Target, a DUF3509 domain-containing protein from Pseudomonas (possibly a single domain of it): MYLSHKLMDKYISRFTKETGCQLELERGPTGICFKAISTEGQCLGQRHLSTSQLGNGVLVQAVMLDFIAQVKRLQELGGKTVTTGSHSLRDDSGAAPRH

Starting antibody Fv: VH: QVQLVQSGAEVKKPGASVKVSCKASGYDFTRYRMHWVRQAPGQGLEWMGYISMLSGKTNYHQNFKDRVTMTRDTSISTAYMELSRLRSDDTAVYYCARSPLTWSSYDFFEPWGQGTTVTVSS VL: DIVMSQSPSSLSASVGDRVTITCKSSQSLELYNLGDNPLAWYQQKPGKSPKLLIYWASTRASGVPDRFSGSGSGTDFTLTISSLQPEDFATYYCQQAYYYYTFGQGTKLEIK

A model of the two together, with the target as the first chain:
Amino acid sequence: MYLSHKLMDKYISRFTKETGCQLELERGPTGICFKAISTEGQCLGQRHLSTSQLGNGVLVQAVMLDFIAQVKRLQELGGKTVTTGSHSLRDDSGAAPRH
Amino acid sequence: QVQLVQSGAEVKKPGASVKVSCKASGYDFTRYRMHWVRQAPGQGLEWMGYISMLSGKTNYHQNFKDRVTMTRDTSISTAYMELSRLRSDDTAVYYCARSPLTWSSYDFFEPWGQGTTVTVSS
Amino acid sequence: DIVMSQSPSSLSASVGDRVTITCKSSQSLELYNLGDNPLAWYQQKPGKSPKLLIYWASTRASGVPDRFSGSGSGTDFTLTISSLQPEDFATYYCQQAYYYYTFGQGTKLEIK
């Protein structure tokens, strides 16, 4: 499965629908960084996909689904932290999962 | 009804700074990037950088990185571009221009502000 | 920076003519081997800001007349106006968004 801009828009839309976060994309010389930005403007996590990885639609799908799940888990833990104490929601999961 | 309205023309001396404002209306300000593009007299268009409205994250072209600061005030839907240490070759019309954050729309600017003329002369 | 070269620098044409403007990039704009080309065309009238005509090489922006079409891929791109109207006299710019953003130097279209 090859990535297209239409398919990528579909994953970005799903990300926003499921997490409430806005994805901000930063193009670099070696690939793209995807950052999940909360409605308050905070980055809750990121993923990097290299130019070659972006050509692999199966990998992109797996990375995006894992990213959605991780942000949702952080939002749930943040909710628990708010009821018992406050805590930063930022994590270090910028690495792509293995496929 | 989407509009970008920029501040008025500026005349500056070399070494000074200029700060141009761009007020947005008619759309959800925080779901977009604001770009700044300049056009010297009789010349083409030169991209300077952008700011993401929700996160405040900036990305500057290398030629301006040491002299430009882009900011926003989401409470009044306004973006700002400040250029310091002005030179005569900074004389240009400065435009703000919107881009959405979606992948398919990431690559184009619509709409543009009306432009702000900055003249740098001794 | 990716250099965008437009041809011609200027031309004159009559109402009803078919006009072709070309834009060449210093490297391929094919994004991530996906067949997508992040290339836009803008129209700028004297004293006005640019107006988006075409994006993704061939997609017309909302409200842009059918007589405007874009084509091309890789390094070579074309804007075509199939039947020139009096309101089409302007300067036209191409713009890449593969890595950062650069514009062509412009093509001034004058009506005879």
């Amino acid at each position: 499965m090859y990535l297209s801009h239409k398919l990528m828009d579909k994953y970005i839309s799903r990300f926003t629908k499921e997490t409430g976060c806005q994805l901000e994309l930063e193009r670099g010389p070696t690939g793209i960084c995807f950052k999940a930005i909360s409605t308050e403007g905070q980055c809750l996590g990121q993923r990097h996909l290299s130019t070659s990885q972006l050509g692999n639609g199966v990998l992109v799908q797996a990375v995006m689904l894992d990213f959605i799940a991780q942000v949702k888990r952080l939002q749930e833990l943040g909710g628990k932290t708010v009821t018992t104490g406050s805590h930063s929601l930022r994590d270090d999961s910028g690495a792509a999962p293995r496929h | 009804q989407v509009q970008l309205v920029q501040s008025g023309a500026e005349v500056k001396k070399p070494g000074a700074s200029v700060k141009v404002s761009c007020k947005a209306s008619g759309y959800d300000f925080t779901r977009y990037r604001m770009h700044w593009v300049r056009q010297a007299p009789g010349q083409g268009l030169e991209w300077m950088g952008y700011i993401s409205m929700l996160s405040g994250k900036t990305n500057y072209h290398q030629n301006f990185k040491d002299r430009v600061t882009m900011t926003r005030d989401t409470s009044i839907s306004t973006a700002y571009m400040e250029l310091s240490r002005l030179r005569s070759d900074d004389t240009a019309v400065y435009y703000c221009a919107r881009s959405p954050l979606t992948w398919s729309s990431y690559d184009f600017f619509e709409p543009w502000g009306q432009g702000t003329t900055v003249t740098v002369s001794s | 920076d990716i250099v965008m070269s437009q041809s011609p620098s200027s031309l004159s044409a009559s109402v009803g003519d078919r006009v072709t403007i070309t834009c060449k990039s210093s490297q391929s704009l094919e994004l991530y081997n996906l067949g997508d080309n992040p290339l836009a065309w803008y129209q700028q009238k004297p004293g006005k800001s640019p107006k988006l005509l075409i994006y993704w090489a061939s997609t017309r922006a909302s409200g842009v007349p059918d007589r405007f079409s874009g084509s091309g891929s890789g390094t070579d791109f074309t804007l075509t106006i199939s039947s020139l109207q009096p309101e089409d006299f302007a300067t036209y710019y191409c713009q890449q968004a593969y890595y950062y953003y650069t514009f062509g130097q412009g093509t001034k279209l004058e009506i005879k």

The site comprised the target's strand from Gln22 to Gly28, nearby Ile32 and Ile37, and the helix bearing His5, Met8, Asp9 and Ile12. Antibody residues are marked HC (heavy chain) or LC (light chain) and numbered sequentially along each chain; unmarked residues are the target's. All structures and effects on binding were computed, and none has been tested by experiment.

## Variant 1

The first variant had serine in place of HC Leu54, which lay against Gln22, Ile37 and Gly41, and aspartate in place of LC Leu31, which touched Arg27. Predicted affinity fell. The aspartate formed a salt bridge with Arg27, but the serine only grazed the target. The lost hydrophobic packing may have outweighed the new charge pair.

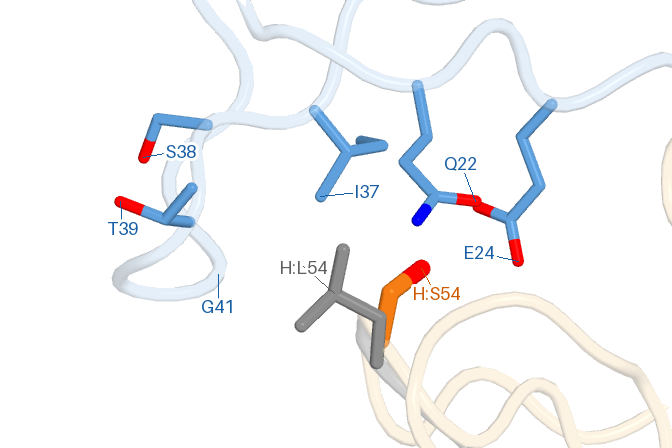
Serine in place of HC Leu54 near Gln22, Ile37 and Gly41, with the old side chain gray, the new one orange and target residues blue. Each close-up shows one of several predicted models, with close polar atoms joined by dashes; the description keeps to bonds found in a majority of the models.

## Variant 2

Aspartate went in place of HC Ser55 and arginine in place of HC Ser104. These serines had hydrogen-bonded to Glu24 and Asp9, respectively. The modelled interface deteriorated sharply. No reliable binding arrangement emerged, so repulsion between the aspartate and Glu24, or crowding by the arginine, remained conjecture.

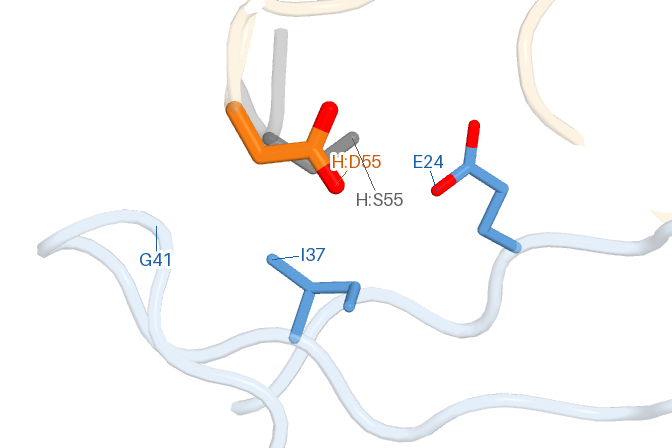
Aspartate in place of HC Ser55, with Glu24, Ile37 and Gly41.

## Variant 3

Next came asparagine in place of HC Ser52, a hydrogen-bond partner of Glu24, and leucine in place of LC Tyr98, which brushed Arg27. Predicted affinity rose, and this became the parent sequence, the basis for further replacements. The asparagine hydrogen-bonded to both Gln22 and Glu24, the leucine's backbone bonded to Arg27, and HC Arg33 gained a salt bridge with Glu24. A fuller polar network along the strand probably helped.

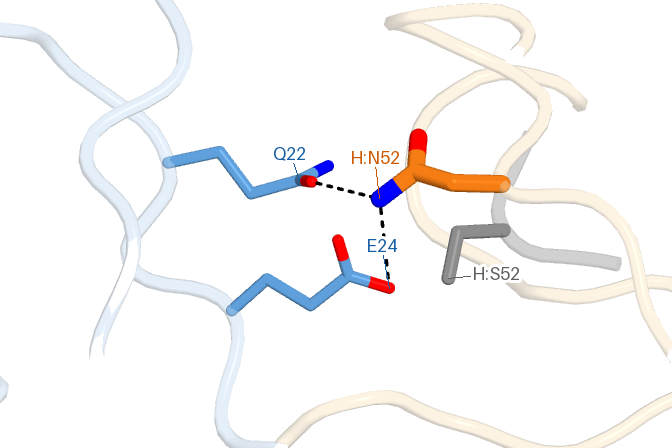
Asparagine in place of HC Ser52, with Gln22 and Glu24.

## Variant 4

This variant carried threonine in place of HC Asp28, which had no lasting target contact, and proline in place of LC Leu34, which rested on Leu3 and Ser4. The pair was expected to reduce affinity. Neither new residue engaged the target, and LC Tyr32 lost Ile32 and Thr51. Proline restricts the backbone and may have reshaped this loop.

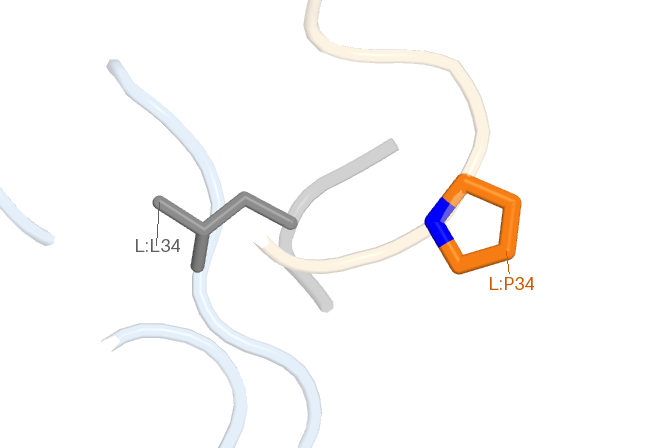
Proline in place of LC Leu34, with the old binder overlaid on the new pose and no target residue close enough to draw.

## Variant 5

Alanine was put in place of HC Arg33, which bound Glu24 and the Leu25 backbone, and glutamate in place of HC Asp107, a salt-bridge partner of Arg27. Predicted affinity fell steeply. Alanine made no consistent contact, and glutamate, despite keeping the charge, hardly met Arg27. Losing the salt bridges to the strand was the likely cause.

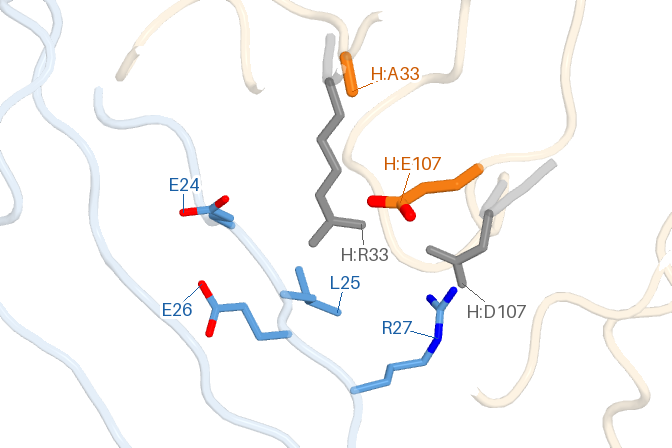
Alanine in place of HC Arg33 and glutamate in place of HC Asp107, with Glu24 through Arg27.

## Variant 6

Here glycine stood in place of HC Trp103, threonine in place of HC Ser104, and aspartate in place of HC Glu110. The tryptophan had covered Leu3, His5, Met8, Ile12, Leu25 and Ile32, the serine had bonded to Asp9, and the glutamate had no regular target partner.

The modelled interface improved, and all three replacements were kept. Glycine and threonine only skimmed Asp9 and Ile12, and the aspartate stayed unengaged. However, the HC Ser105 backbone now bonded to Arg27, and LC Tyr32 reached Leu3 and Ser4. Removing the bulky ring may have let the loops settle, though the contacts did not fully explain the gain.

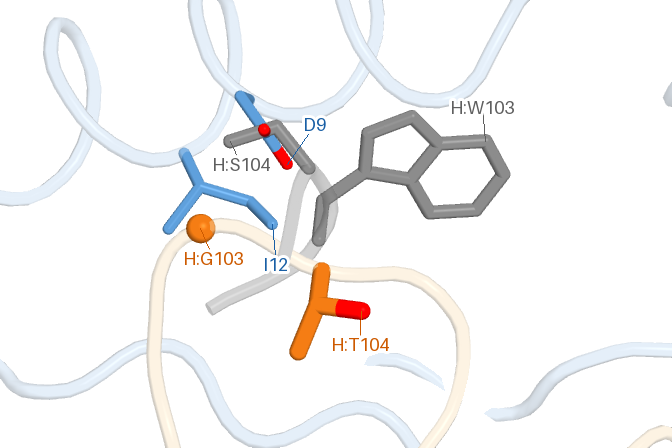
Glycine in place of HC Trp103 and threonine in place of HC Ser104 near Asp9 and Ile12, with the old binder overlaid on the new pose.

## Variant 7

The replacements were threonine in place of HC Leu54, isoleucine in place of HC Leu101, and phenylalanine in place of HC Tyr106. The first leucine had touched Gln22, Ile37 and Gly41, the second Gln22 and Glu24, and the tyrosine nothing consistently. The set was predicted to destabilize the complex.

Isoleucine kept the same partners and phenylalanine met Arg27. Threonine bonded to Gln22 and retained Ile37 but lost Gly41, while LC Tyr32 left Leu3 and Ser4. Poorer packing may have been responsible.

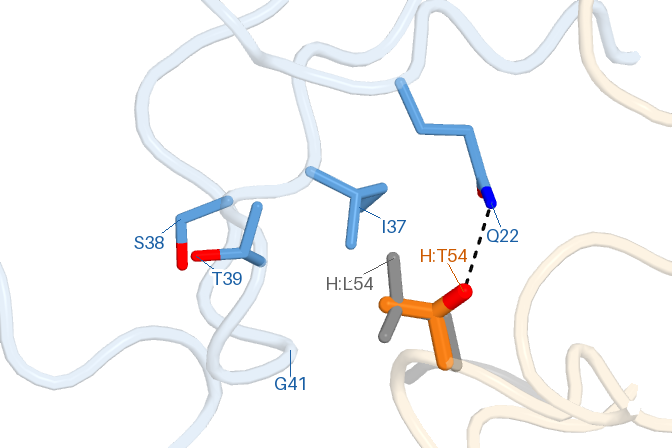
Threonine in place of HC Leu54, with Gln22, Ile37 and Gly41.

## Variant 8

Glutamine was tried in place of HC Asp107, by then only lightly touching Arg27, with histidine in place of LC Asp36, which lay against Ser4 and hydrogen-bonded to the side chain and backbone of His5. Predicted affinity dropped greatly. The complex was too uncertain for contacts to be read, but histidine plausibly could not reproduce the carboxylate's hold on His5.

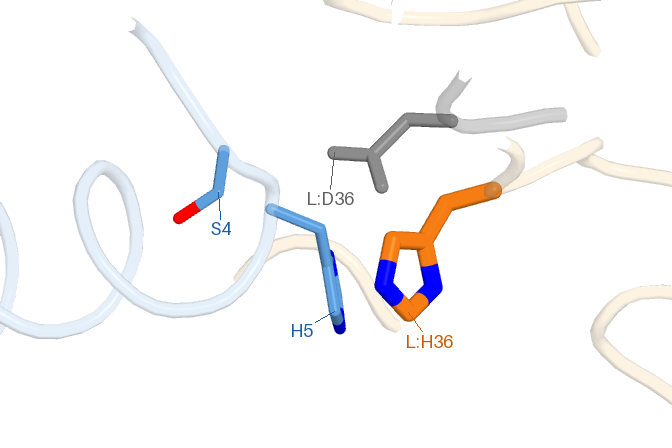
Histidine in place of LC Asp36, with Ser4 and His5.

## Variant 9

Aspartate went in place of both HC Tyr106 and LC Gly35, neither of which had a stable target contact. The pair was expected to enhance affinity and entered the parent sequence. HC Asp106 formed a salt bridge with Arg27, while LC Asp35 remained unengaged. HC Thr102 and HC Thr104 gained bonds to the backbones of Leu23 and His5, respectively. These gains apparently outweighed contacts lost at Gln22.

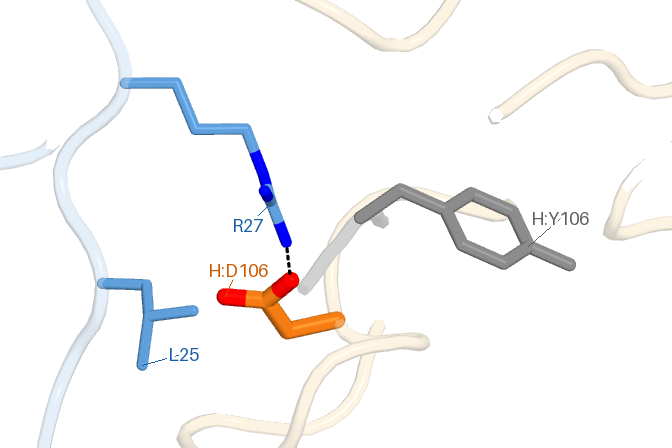
Aspartate in place of HC Tyr106 near Leu25 and Arg27, with the old binder overlaid on the new pose.

## Variant 10

This variant had tyrosine in place of HC Thr102, which bonded to the Leu23 backbone, and glutamine in place of HC Asp107, again salt-bridged to Arg27. The modelled interface deteriorated. Tyrosine spread over Gln22, Leu23, Glu24 and Ile37 without the backbone bond, and glutamine held Arg27 through a hydrogen bond. Broader packing seemingly did not repay the lost backbone bond and charge pair.

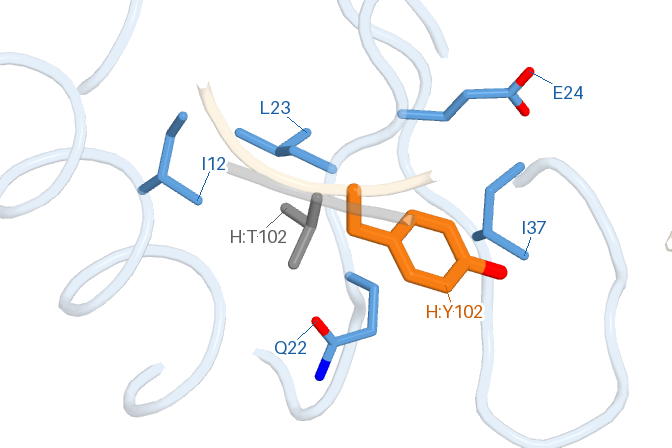
Tyrosine in place of HC Thr102, with Gln22, Leu23, Glu24 and Ile37.

## Variant 11

Threonine stood in place of LC Tyr32, which contacted Leu3, Ser4, His5, Met8 and Leu54, and glycine in place of LC Tyr99, which lay along Arg27, Gly28 and Pro29. The change was predicted to destabilize the complex severely. Threonine only brushed Thr51 and Gly55, glycine held nothing, the antibody shifted, and HC Arg33 lost Glu24. One or both rings probably helped set the binding orientation.

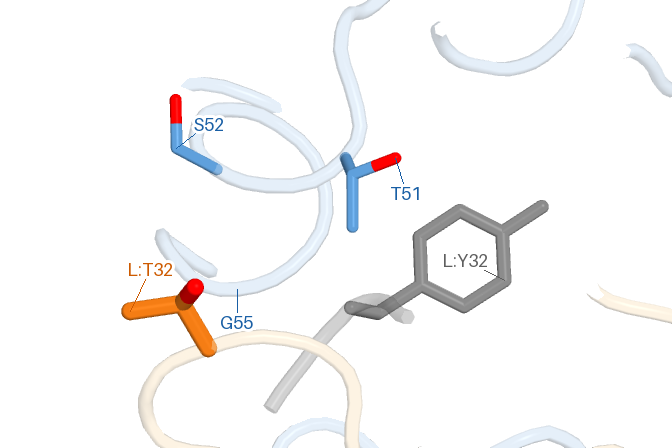
Threonine in place of LC Tyr32 near Thr51, Ser52 and Gly55, with the old binder overlaid on the new pose.

## Variant 12

Three neighbours changed: leucine in place of HC Pro100, arginine in place of HC Leu101, and isoleucine in place of HC Thr102. The proline had no persistent contact, the old leucine had touched Gln22 and Glu24, and the threonine had bonded to Leu23. Predicted affinity was essentially unchanged, and the parent sequence stayed. Of the new residues only arginine engaged the target, through a salt bridge with Asp9 that, with renewed contacts to Gln22 elsewhere, perhaps balanced the losses.

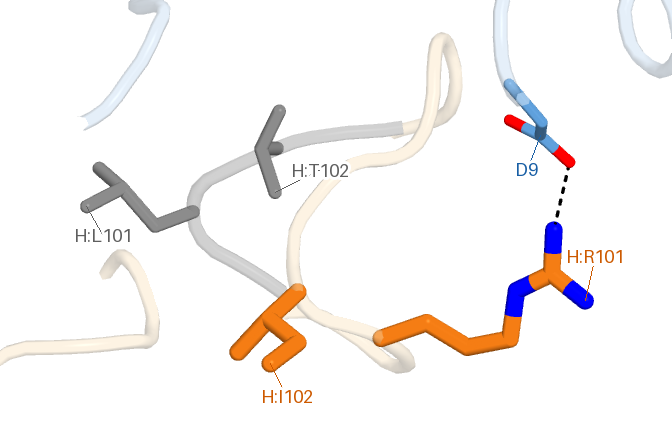
Arginine in place of HC Leu101 and isoleucine in place of HC Thr102, with Asp9 drawn and the old binder overlaid on the new pose.

## Variant 13

Valine was put in place of HC Leu54, which sat against Ile37 and Gly41, and histidine in place of LC Trp56, which lay on His5. Predicted affinity declined. Valine kept only Gly41, and histidine scarcely reached His5. Both smaller side chains probably filled their spaces less well.

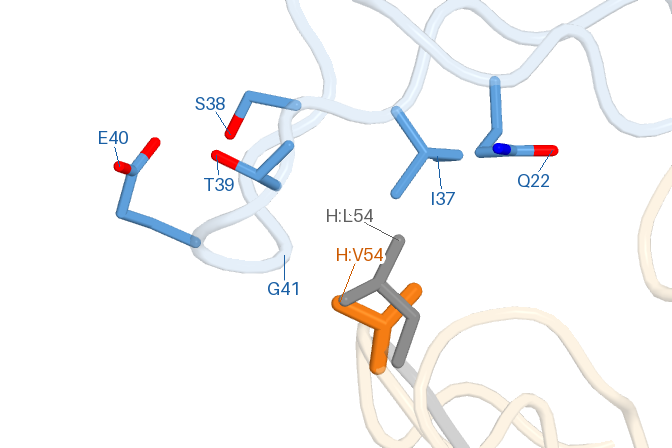
Valine in place of HC Leu54, with Gln22 and Ile37 through Gly41.

## Variant 14

Serine went in place of HC Asp106, salt-bridged to Arg27, and isoleucine in place of LC Tyr101, which leaned on the same arginine. The pair was predicted to stabilize the complex and was carried forward. Serine hydrogen-bonded to Arg27, isoleucine made no lasting contact, and Arg27 now lay near the like-charged HC Arg33. These contacts did not explain the gain, although relief of crowding around Arg27 was a possibility.

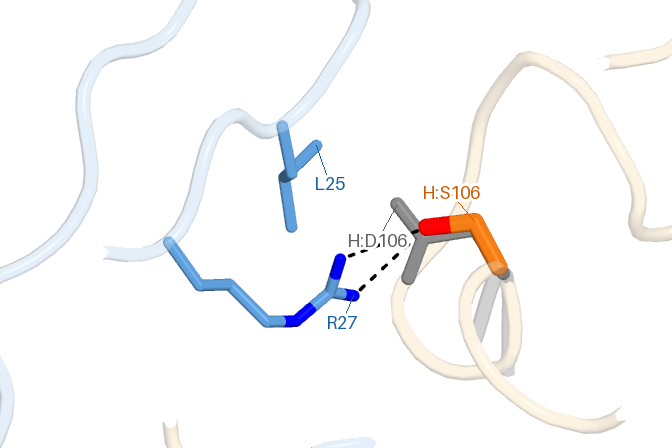
Serine in place of HC Asp106, with Leu25 and Arg27.

## Variant 15

Phenylalanine was tried in place of both HC Leu101, which touched Gln22 and Glu24, and LC Tyr99, which covered Arg27 through Pro29. This was expected to reduce affinity. LC Phe99 kept the tyrosine's partners, whereas HC Phe101 disengaged and HC Thr102 lost its bond to Leu23. The heavy-chain replacement therefore seemed the likelier cause, though it was not tested alone.

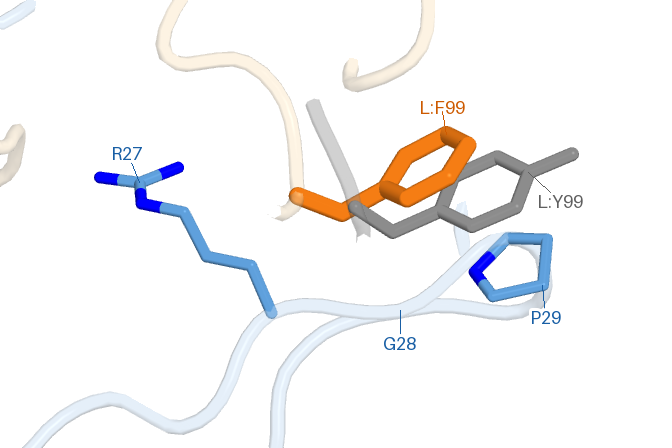
Phenylalanine in place of LC Tyr99, with Arg27, Gly28 and Pro29.

## Variant 16

Phenylalanine went in place of both HC Thr104 and LC Ala97. The threonine had hydrogen-bonded to His5, Asp9 and Arg27 and touched Met8; the alanine had grazed Arg27. The modelled interface deteriorated markedly.

HC Phe104 reached Ile12, Leu25 and Ile32, and the LC Phe97 backbone bonded to Arg27. However, the threonine's side-chain bonds were gone, the antibody moved, and HC Thr102 lost Leu23. The added bulk may have displaced the loops.

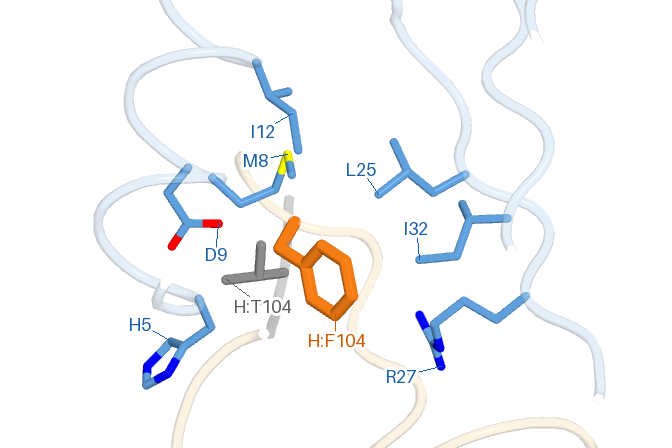
Phenylalanine in place of HC Thr104, with His5, Met8, Asp9, Ile12, Leu25, Arg27 and Ile32.

## Variant 17

This variant carried phenylalanine in place of HC Leu54, which contacted Ile37 and Gly41, and glutamate in place of LC Tyr100, which rested on Pro29. Predicted affinity fell sharply. Phenylalanine added Thr39 and Glu40, but glutamate left Pro29, and HC Arg33 and HC Asn52 lost their packing against Glu24. Uncovering the proline and disturbing the fit at Glu24 may both have contributed.

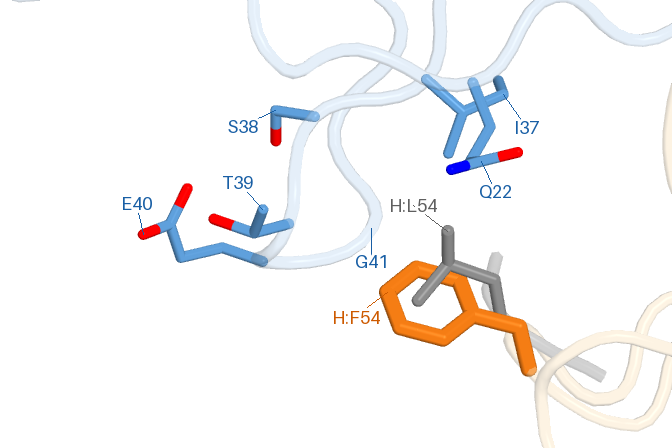
Phenylalanine in place of HC Leu54, with Gln22 and Ile37 through Gly41.

## The final design and the target's preferences

Variant 14 was the best design, with predicted affinity far above that of the start. It had accumulated HC Asn52, Gly103, Thr104, Ser106 and Asp110 in the heavy chain, and LC Asp35, Leu98 and Ile101 in the light chain.

Final sequence: VH: QVQLVQSGAEVKKPGASVKVSCKASGYDFTRYRMHWVRQAPGQGLEWMGYINMLSGKTNYHQNFKDRVTMTRDTSISTAYMELSRLRSDDTAVYYCARSPLTGTSSDFFDPWGQGTTVTVSS VL: DIVMSQSPSSLSASVGDRVTITCKSSQSLELYNLDDNPLAWYQQKPGKSPKLLIYWASTRASGVPDRFSGSGSGTDFTLTISSLQPEDFATYYCQQALYYITFGQGTKLEIK

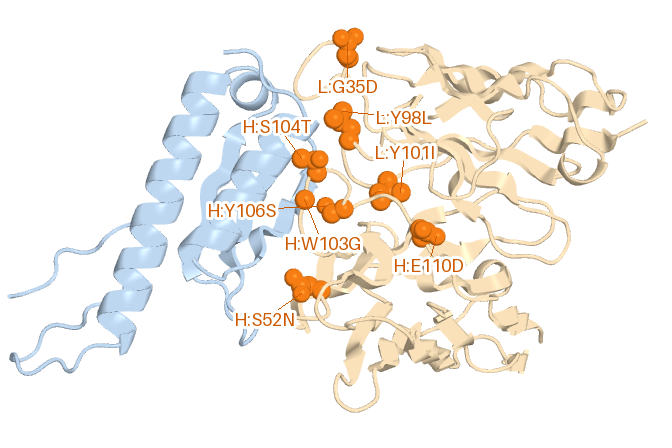
The whole final complex, with the target pale blue, the binder pale orange and side chains that differ from the start as orange spheres.

Because replacements always came in groups, preferences at single positions remained inferences. Along the strand, the predictions favored well-placed polar partners: positive HC Arg33 and the amide of HC Asn52 for Glu24, the hydroxyl of HC Thr102 for the Leu23 backbone, and negative HC Asp107 with a small polar residue at HC 106 for Arg27. At the helix, they favored compact HC Gly103 and HC Thr104, with the carboxylate of LC Asp36 holding His5.

Around these bonds, the predictions favored close hydrophobic fit. That meant leucine at HC 54 against Ile37 and Gly41, the rings of LC Tyr32 and LC Trp56 near His5, and those of LC Tyr99 and LC Tyr100 at Pro29.

The changes to avoid, by the same predictions, were shrinking or removing those light-chain rings, substituting smaller, polar or aromatic residues for HC Leu54, putting bulky residues at HC 104, and replacing HC Arg33, HC Asp107 or LC Asp36.